A tryptophan just after the first residue of the chain was the landmark of this site, on a DNA mimic protein DMP19 C-terminal domain-containing protein from Actinomycetes.

Target sequence: MWTGYSAFGEADRSGLPVGQQRLYAVLDLRQEVNSGGFDSYFRYWGGDTAEIALDALPGLLGDEWAGLLRDAMSLMGTPYPRASDDRAAMLDAGDFDDAFAALDDRLYRLEAVDDVDGRLTAHSY

Starting minibinder, 67 residues: SRKERKRELIHATKQMLKAIIKEVQKILEKEYKKAGVDPELAERLTDDIVGILYEMERAIMRALQKL

Predicted complex (target, then binder):
């Protein structure tokens, strides 16, 4: 799981098996929000995989995780902006600090009560 | 602004840690091959170590956010 994620990084994943694309999109969510919150996730390239992660989360980590990401994505508008430049412009123009702080805390609580790495590794088999 | 500088510091640190993890992975793969470690075992060990490094990245970055 991790060596493949590290090797592909920010590279184009469209040639990978769908299961790997889904798994790596969920890892993007986790790594970015744990680093700089949903602001970092949406501001940078990791947010380009959010729709894939949203589709994957019910099966990989369950409905609480999916609901969290759905709520966070709704702040970026409907439809979700796929280009990171568009999301960064929205973040610079608005004030999302309080909303993102609450969403970040929800993710950190889910991380604390669950063996997320164990669950994702089991699916990577 | 101070908020912008903090965001830039967080992003730069994250990018540095990702680059370090990639280099450690390359070194592990090379050294296990050089040492004649069974390829399947080398892959499992490398994957476990890289996973620990991403766990450490999350912990470091969470601590940096609080500063």
């Amino acid at each position: 799981m991790w060596t493949g994620y590290s090797a592909f990084g920010e590279a184009d994943r469209s040639g990978l098996p769908v299961g790997q694309q889904r798994l790596y999109a969920v890892l993007d969510l986790r790594q970015e929000v744990n680093s700089g919150g949903f602001d970092s996730y949406f501001r940078y390239w990791g947010g380009d995989t959010a729709e894939i992660a949203l589709d994957a989360l019910p099966g990989l980590l369950g409905d609480e995780w999916a609901g969290l990401l759905r709520d966070a994505m709704s702040l970026m508008g409907t439809p979700y902006p796929r280009a990171s430049d568009d999301r960064a412009a929205m973040l610079d123009a608005g004030d999302f600090d309080d909303a993102f702080a609450a969403l970040d805390d929800r993710l950190y609580r889910l991380e604390a009560v669950d063996d997320v790495d164990g669950r994702l590794t089991a699916h990577s088999y | 602004s101070r908020k912008e500088r903090k965001r830039e510091l967080i992003h730069a640190t994250k990018q540095m840690l990702k680059a370090i993890i990639k280099e450690v992975q390359k070194i592990l793969e090379k050294e296990y091959k050089k040492a004649g470690v069974d390829p399947e075992l080398a892959e499992r060990l490398t994957d476990d170590i890289v996973g620990i490094l991403y766990e450490m990245e999350r912990a470091i970055m969470r601590a940096l956010q609080k500063l």

The binder's second helix ran from that tryptophan, target W2, past Q31, N34 and S35, while its first helix reached target S6, E32 and Y44. All structures and binding effects described here came from computation, not measurement.

The first candidate, K22R, left predicted binding essentially unchanged. In helix 1, the lysine had grazed target S6, A7 and G9, and the arginine only brushed S6. Exchanging positive side chains at so loose a contact apparently mattered little, and the starting design remained the parent sequence, the one on which further edits were made.

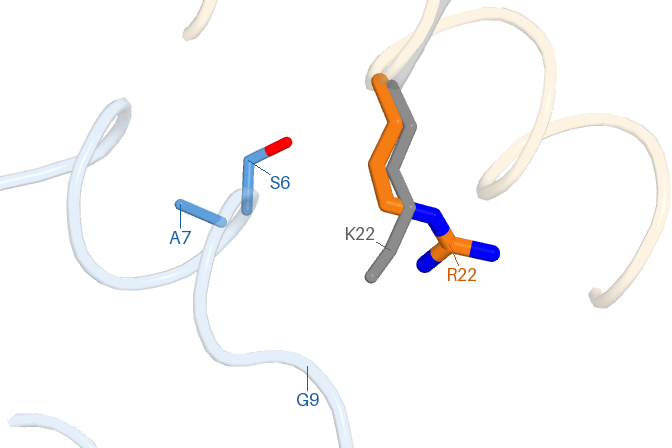
K22R near target S6, A7 and G9, with the old side chain gray, the new one orange and target residues blue. Dashes in these pictures mark polar contacts in a single prediction; a bond that most other predictions lack is treated as absent in the text.

Pairing I21K with Q65D gave a poorer predicted binder. Binder Q65, late in helix 2, had hydrogen-bonded to target Y108 and the backbone of N34 and S35. Aspartate, shorter and lacking a side-chain donor, held no lasting contact. K21 in helix 1 also lost isoleucine's light touch on target S6, so either edit could have contributed.

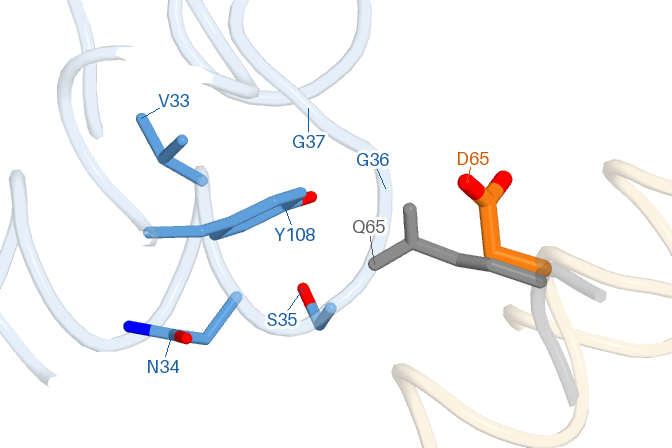
Q65D beside target N34, S35 and Y108.

Q15H with D47I was predicted to diminish binding sharply. The complex could not be modelled reliably, leaving only the old contacts as a guide. Binder Q15 in helix 1 had merely skimmed target E10, whereas D47 in helix 2 had hydrogen-bonded to the backbone of target M1, W2 and T3. A carboxylate suits the exposed NH groups at the start of a helix, and isoleucine's side chain cannot accept such bonds.

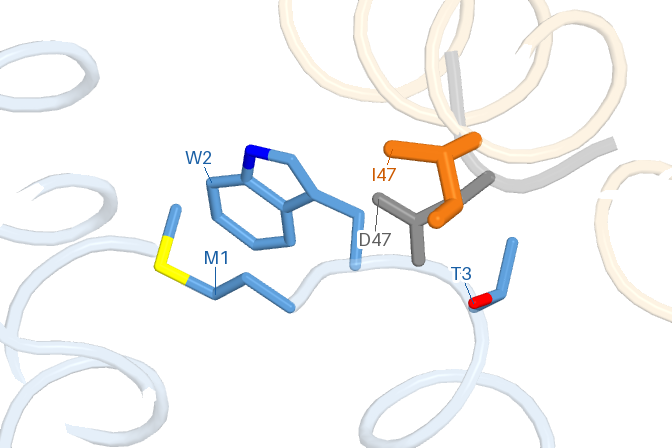
D47I at target M1, W2 and T3.

A candidate carrying H11W, K14A and K22T in helix 1 performed about like the parent sequence in silico and was not kept. Alanine gave up a salt bridge to target E32 and a hydrogen bond to S40. However, tryptophan spread the contact with target Y44 onto W45, and threonine hydrogen-bonded to target S6. Gains and losses may have cancelled.

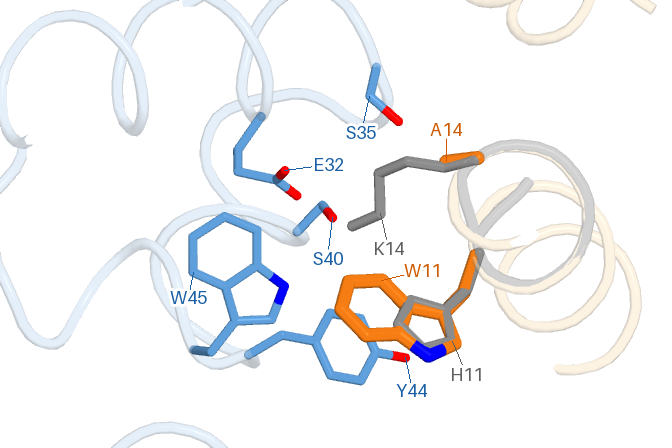
K14A and H11W among target E32, S35, S40, Y44 and W45.

V50L improved predicted binding and was carried forward. Both side chains rested against target W2 and T3 from helix 2, but leucine reaches farther and favors a helix more than valine does, so it probably fitted better. Salt bridges shifted too: binder R7 gained target D39, and binder K18 moved from target E32 to E10.

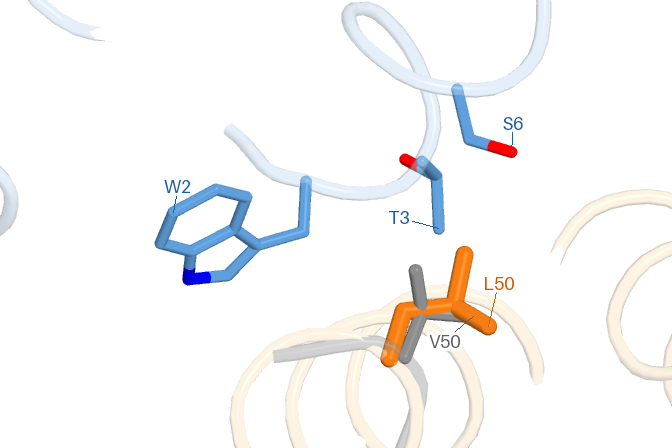
V50L against target W2, T3 and S6.

Together, Q25G, L50S and R58S greatly underperformed the new parent sequence in silico. Glycine in helix 1 removed hydrogen bonds to target T3 and S6. In helix 2, S50 kept target W2 but lost T3, while S58 kept target N34 but lost the hydrogen bond to Q31 and the salt bridge to D117. With three side chains shortened at once, the cost could not be apportioned.

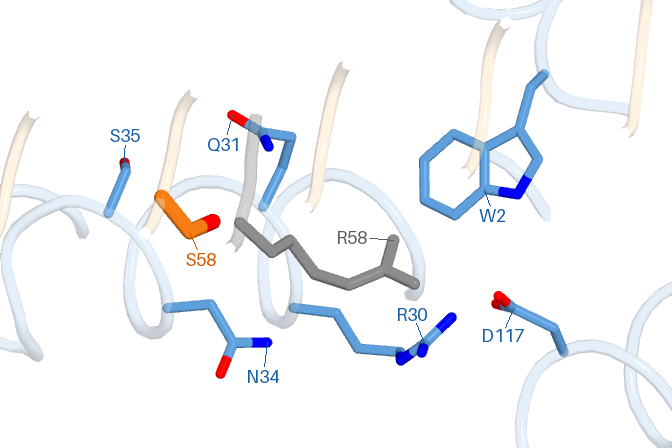
R58S near target Q31, N34 and D117.

Predicted binding was reduced by Y54M. The tyrosine, midway along helix 2, had nestled among target W2, Y5, S6 and Q31. Methionine retained all but Q31, and binder E57 also lost its hydrogen bond to that residue. A flat, rigid ring probably filled this space better than a flexible chain.

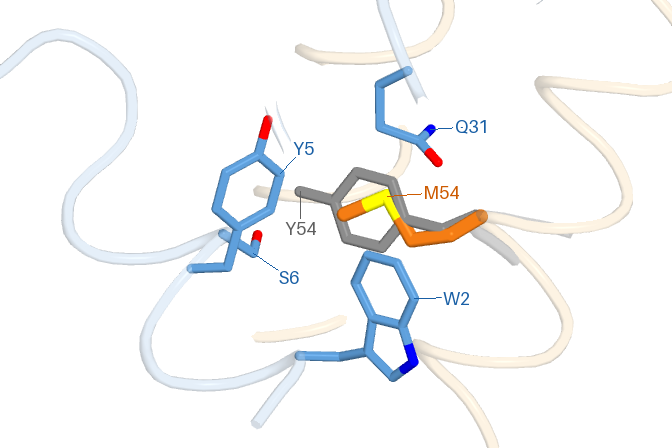
Y54M among target W2, Y5, S6 and Q31.

The candidate with K18R and Y54F was a better predicted binder and became the parent sequence. Phenylalanine preserved the ring's contacts, and its backbone hydrogen-bonded to target Q31, suggesting that the hydroxyl was dispensable. In helix 1, arginine traded lysine's salt bridge with target E10 for contact with Y5 and Q31. Neither edit was tested alone.

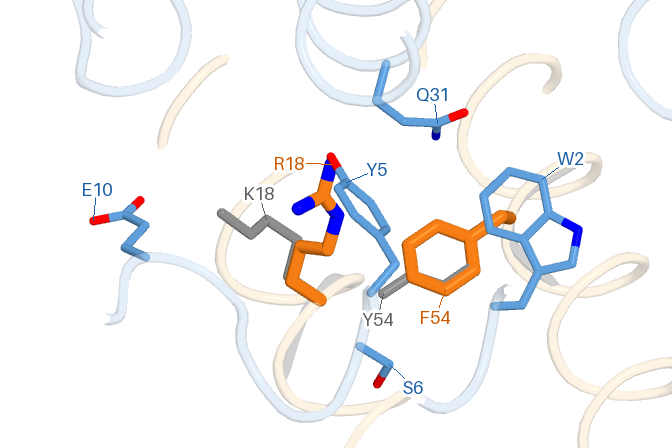
Y54F and K18R with target W2, Y5, E10 and Q31.

Combining R18K, L50V and Q65R reduced predicted binding markedly. Lysine lost the contacts with target Y5 and Q31, and valine undid the earlier favorable edit beside target W2. Binder R65 looked well connected, hydrogen-bonding to target Y108 and the backbone of V33 and S35 and forming a salt bridge to D104, but the two reversions obscured its own effect.

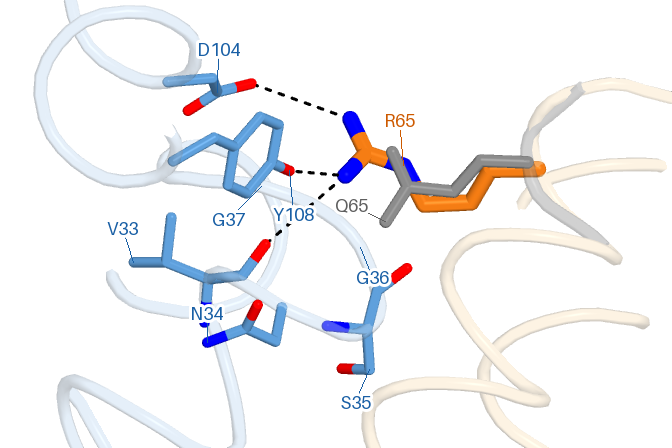
Q65R beside target V33, S35, D104 and Y108.

T46W underperformed in silico. The small threonine in helix 2 had sat against target T3, which tryptophan scarcely met. Binder R18 also lost target Y5 and Q31, and binder D47 no longer leaned on target W2, so the bulky ring may have disturbed the surrounding fit.

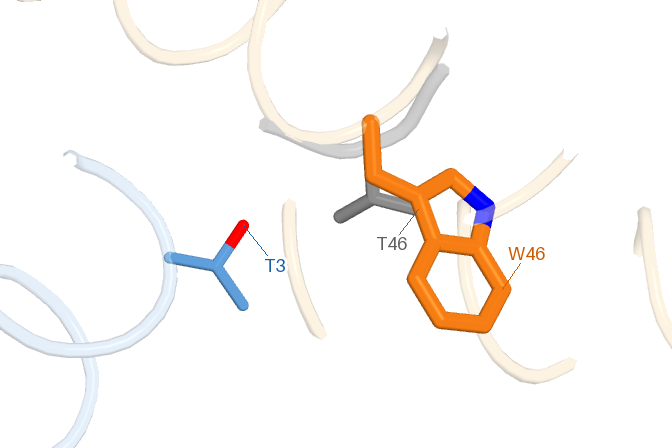
T46W next to target T3.

E8D, I10L and Q25H, all in helix 1, were jointly predicted to boost binding and entered the parent sequence. Histidine lost glutamine's hydrogen bond to the target T3 backbone but kept the one to S6 and lay against both residues. Binder D8 only grazed target Y44, and L10, like isoleucine, skimmed target S35 and G36. Histidine had the most direct role at the interface, though its contribution was not isolated.

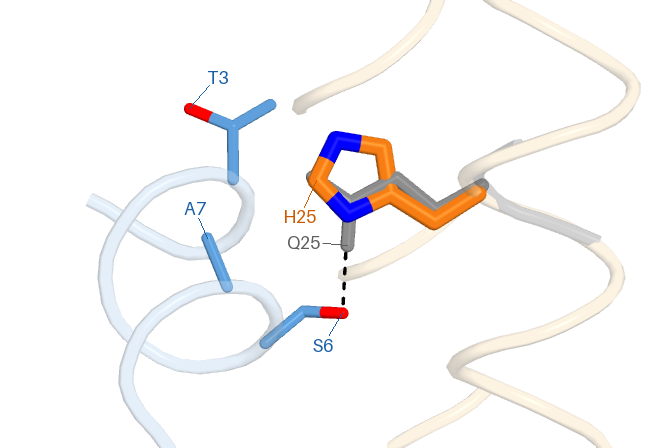
Q25H beside target T3, S6 and A7.

R62W yielded a poorer predicted binder. Arginine in helix 2 had lain along target N34 and Y108. Tryptophan kept Y108, but a bond between backbones replaced the packing against N34. Farther off, binder T46 and D47 lost their packing against target T3, perhaps because the helix sat differently.

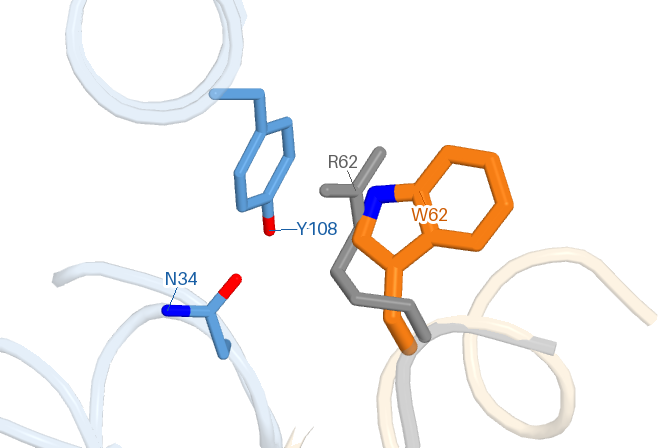
R62W with target N34 and Y108.

With R18A, L50I and F54W, predicted binding fell steeply. Alanine removed what had become only faint contacts with target Y5 and Q31, and isoleucine held target W2 but not T3. Tryptophan hydrogen-bonded to target S6, while binder K22 and H25 lost their bonds to it. A larger ring beside a differently branched neighbor may have crowded this patch.

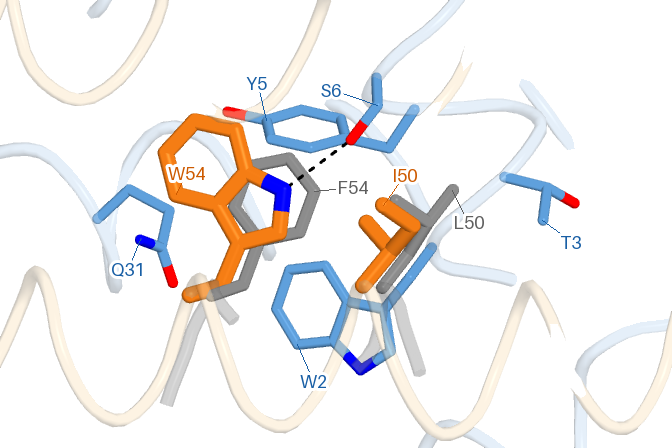
F54W and L50I among target W2, T3, Y5, S6 and Q31.

The candidate bearing H11L, K22T and M61L was predicted to diminish binding. The leucines kept their predecessors' partners, target Y44 for position 11 and S35 for position 61 in helix 2. Threonine lost the hydrogen bond that binder K22 made to the target S6 backbone in this parent sequence, and helix 2 loosened around target T3. K22T had appeared earlier without a net penalty, and the contacts identified no single cause.

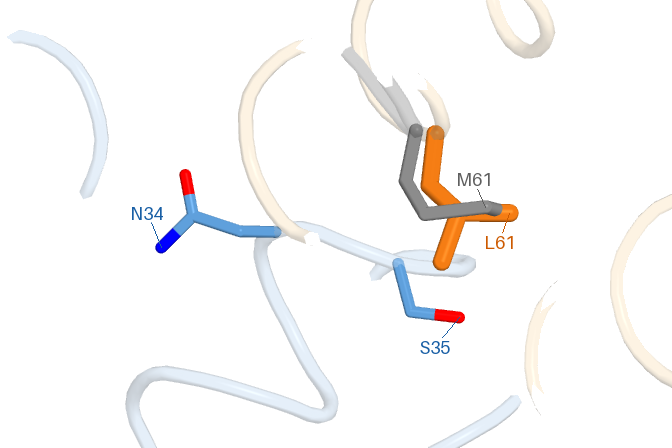
M61L beside target N34 and S35.

R58N alone made a much poorer predicted binder. Asparagine still hydrogen-bonded to target Q31 and touched N34, but it neither lay against Q31 nor formed the salt bridge to D117. Binder F54 and E57 lost their bonds to target Q31 as well. Arginine's reach and charge therefore seemed important, consistent with the candidate containing R58S.

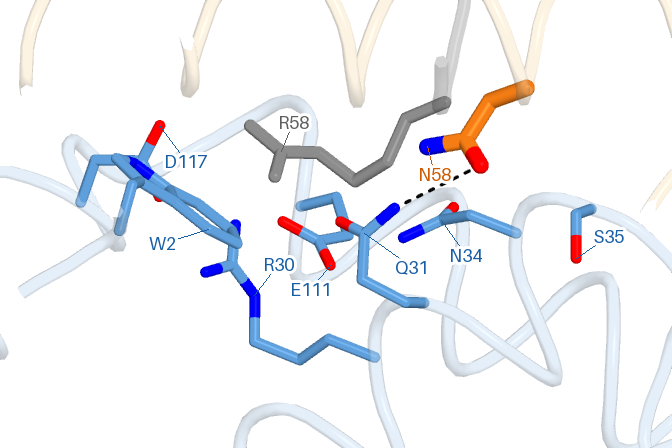
R58N among target R30, Q31, N34 and D117.

K22W made no appreciable difference to predicted binding and was not retained. Tryptophan exchanged the hydrogen bond to the target S6 backbone for contact with A7. As with K22R, this position appeared to tolerate a different large side chain.

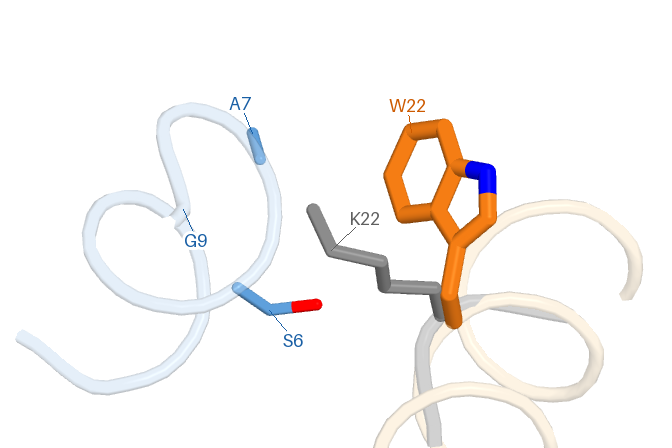
K22W near target S6, A7 and G9.

The best design overall carried E8D, I10L, K18R, Q25H, V50L and Y54F. It was a far better predicted binder than the start, with a confidently modelled interface.

Final sequence: SRKERKRDLLHATKQMLRAIIKEVHKILEKEYKKAGVDPELAERLTDDILGILFEMERAIMRALQKL

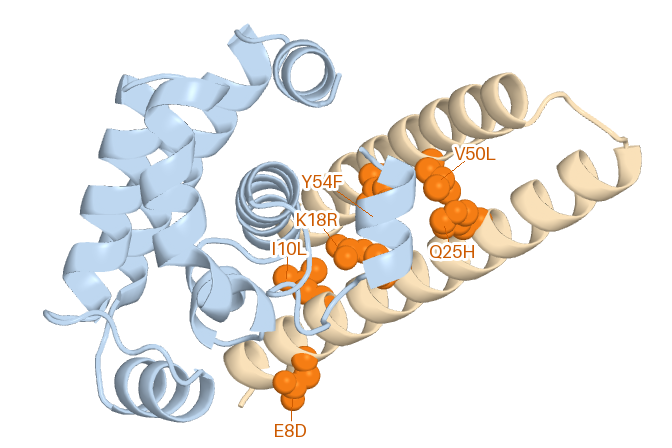
The final complex, with the target pale blue, the binder pale orange and side chains that differ from the start as orange spheres.

The predictions favored a binder anchored by helix 2. Around target W2 and T3, they preferred a small threonine at binder position 46, a backbone-bonding aspartate at 47, leucine at 50 and a six-membered aromatic ring at 54. Farther along, they favored arginine at 58 to span target Q31 and D117, and arginine at 62 against target N34 and Y108. Hydrogen-bonding glutamine at 65 and histidine at 25 in helix 1 completed the preferred set, although these, like the aspartate, were judged only in combined edits. Position 22 allowed more freedom. The predictions argued against shortening residue 58, removing the ring at 54, or placing tryptophan at 46 or 62.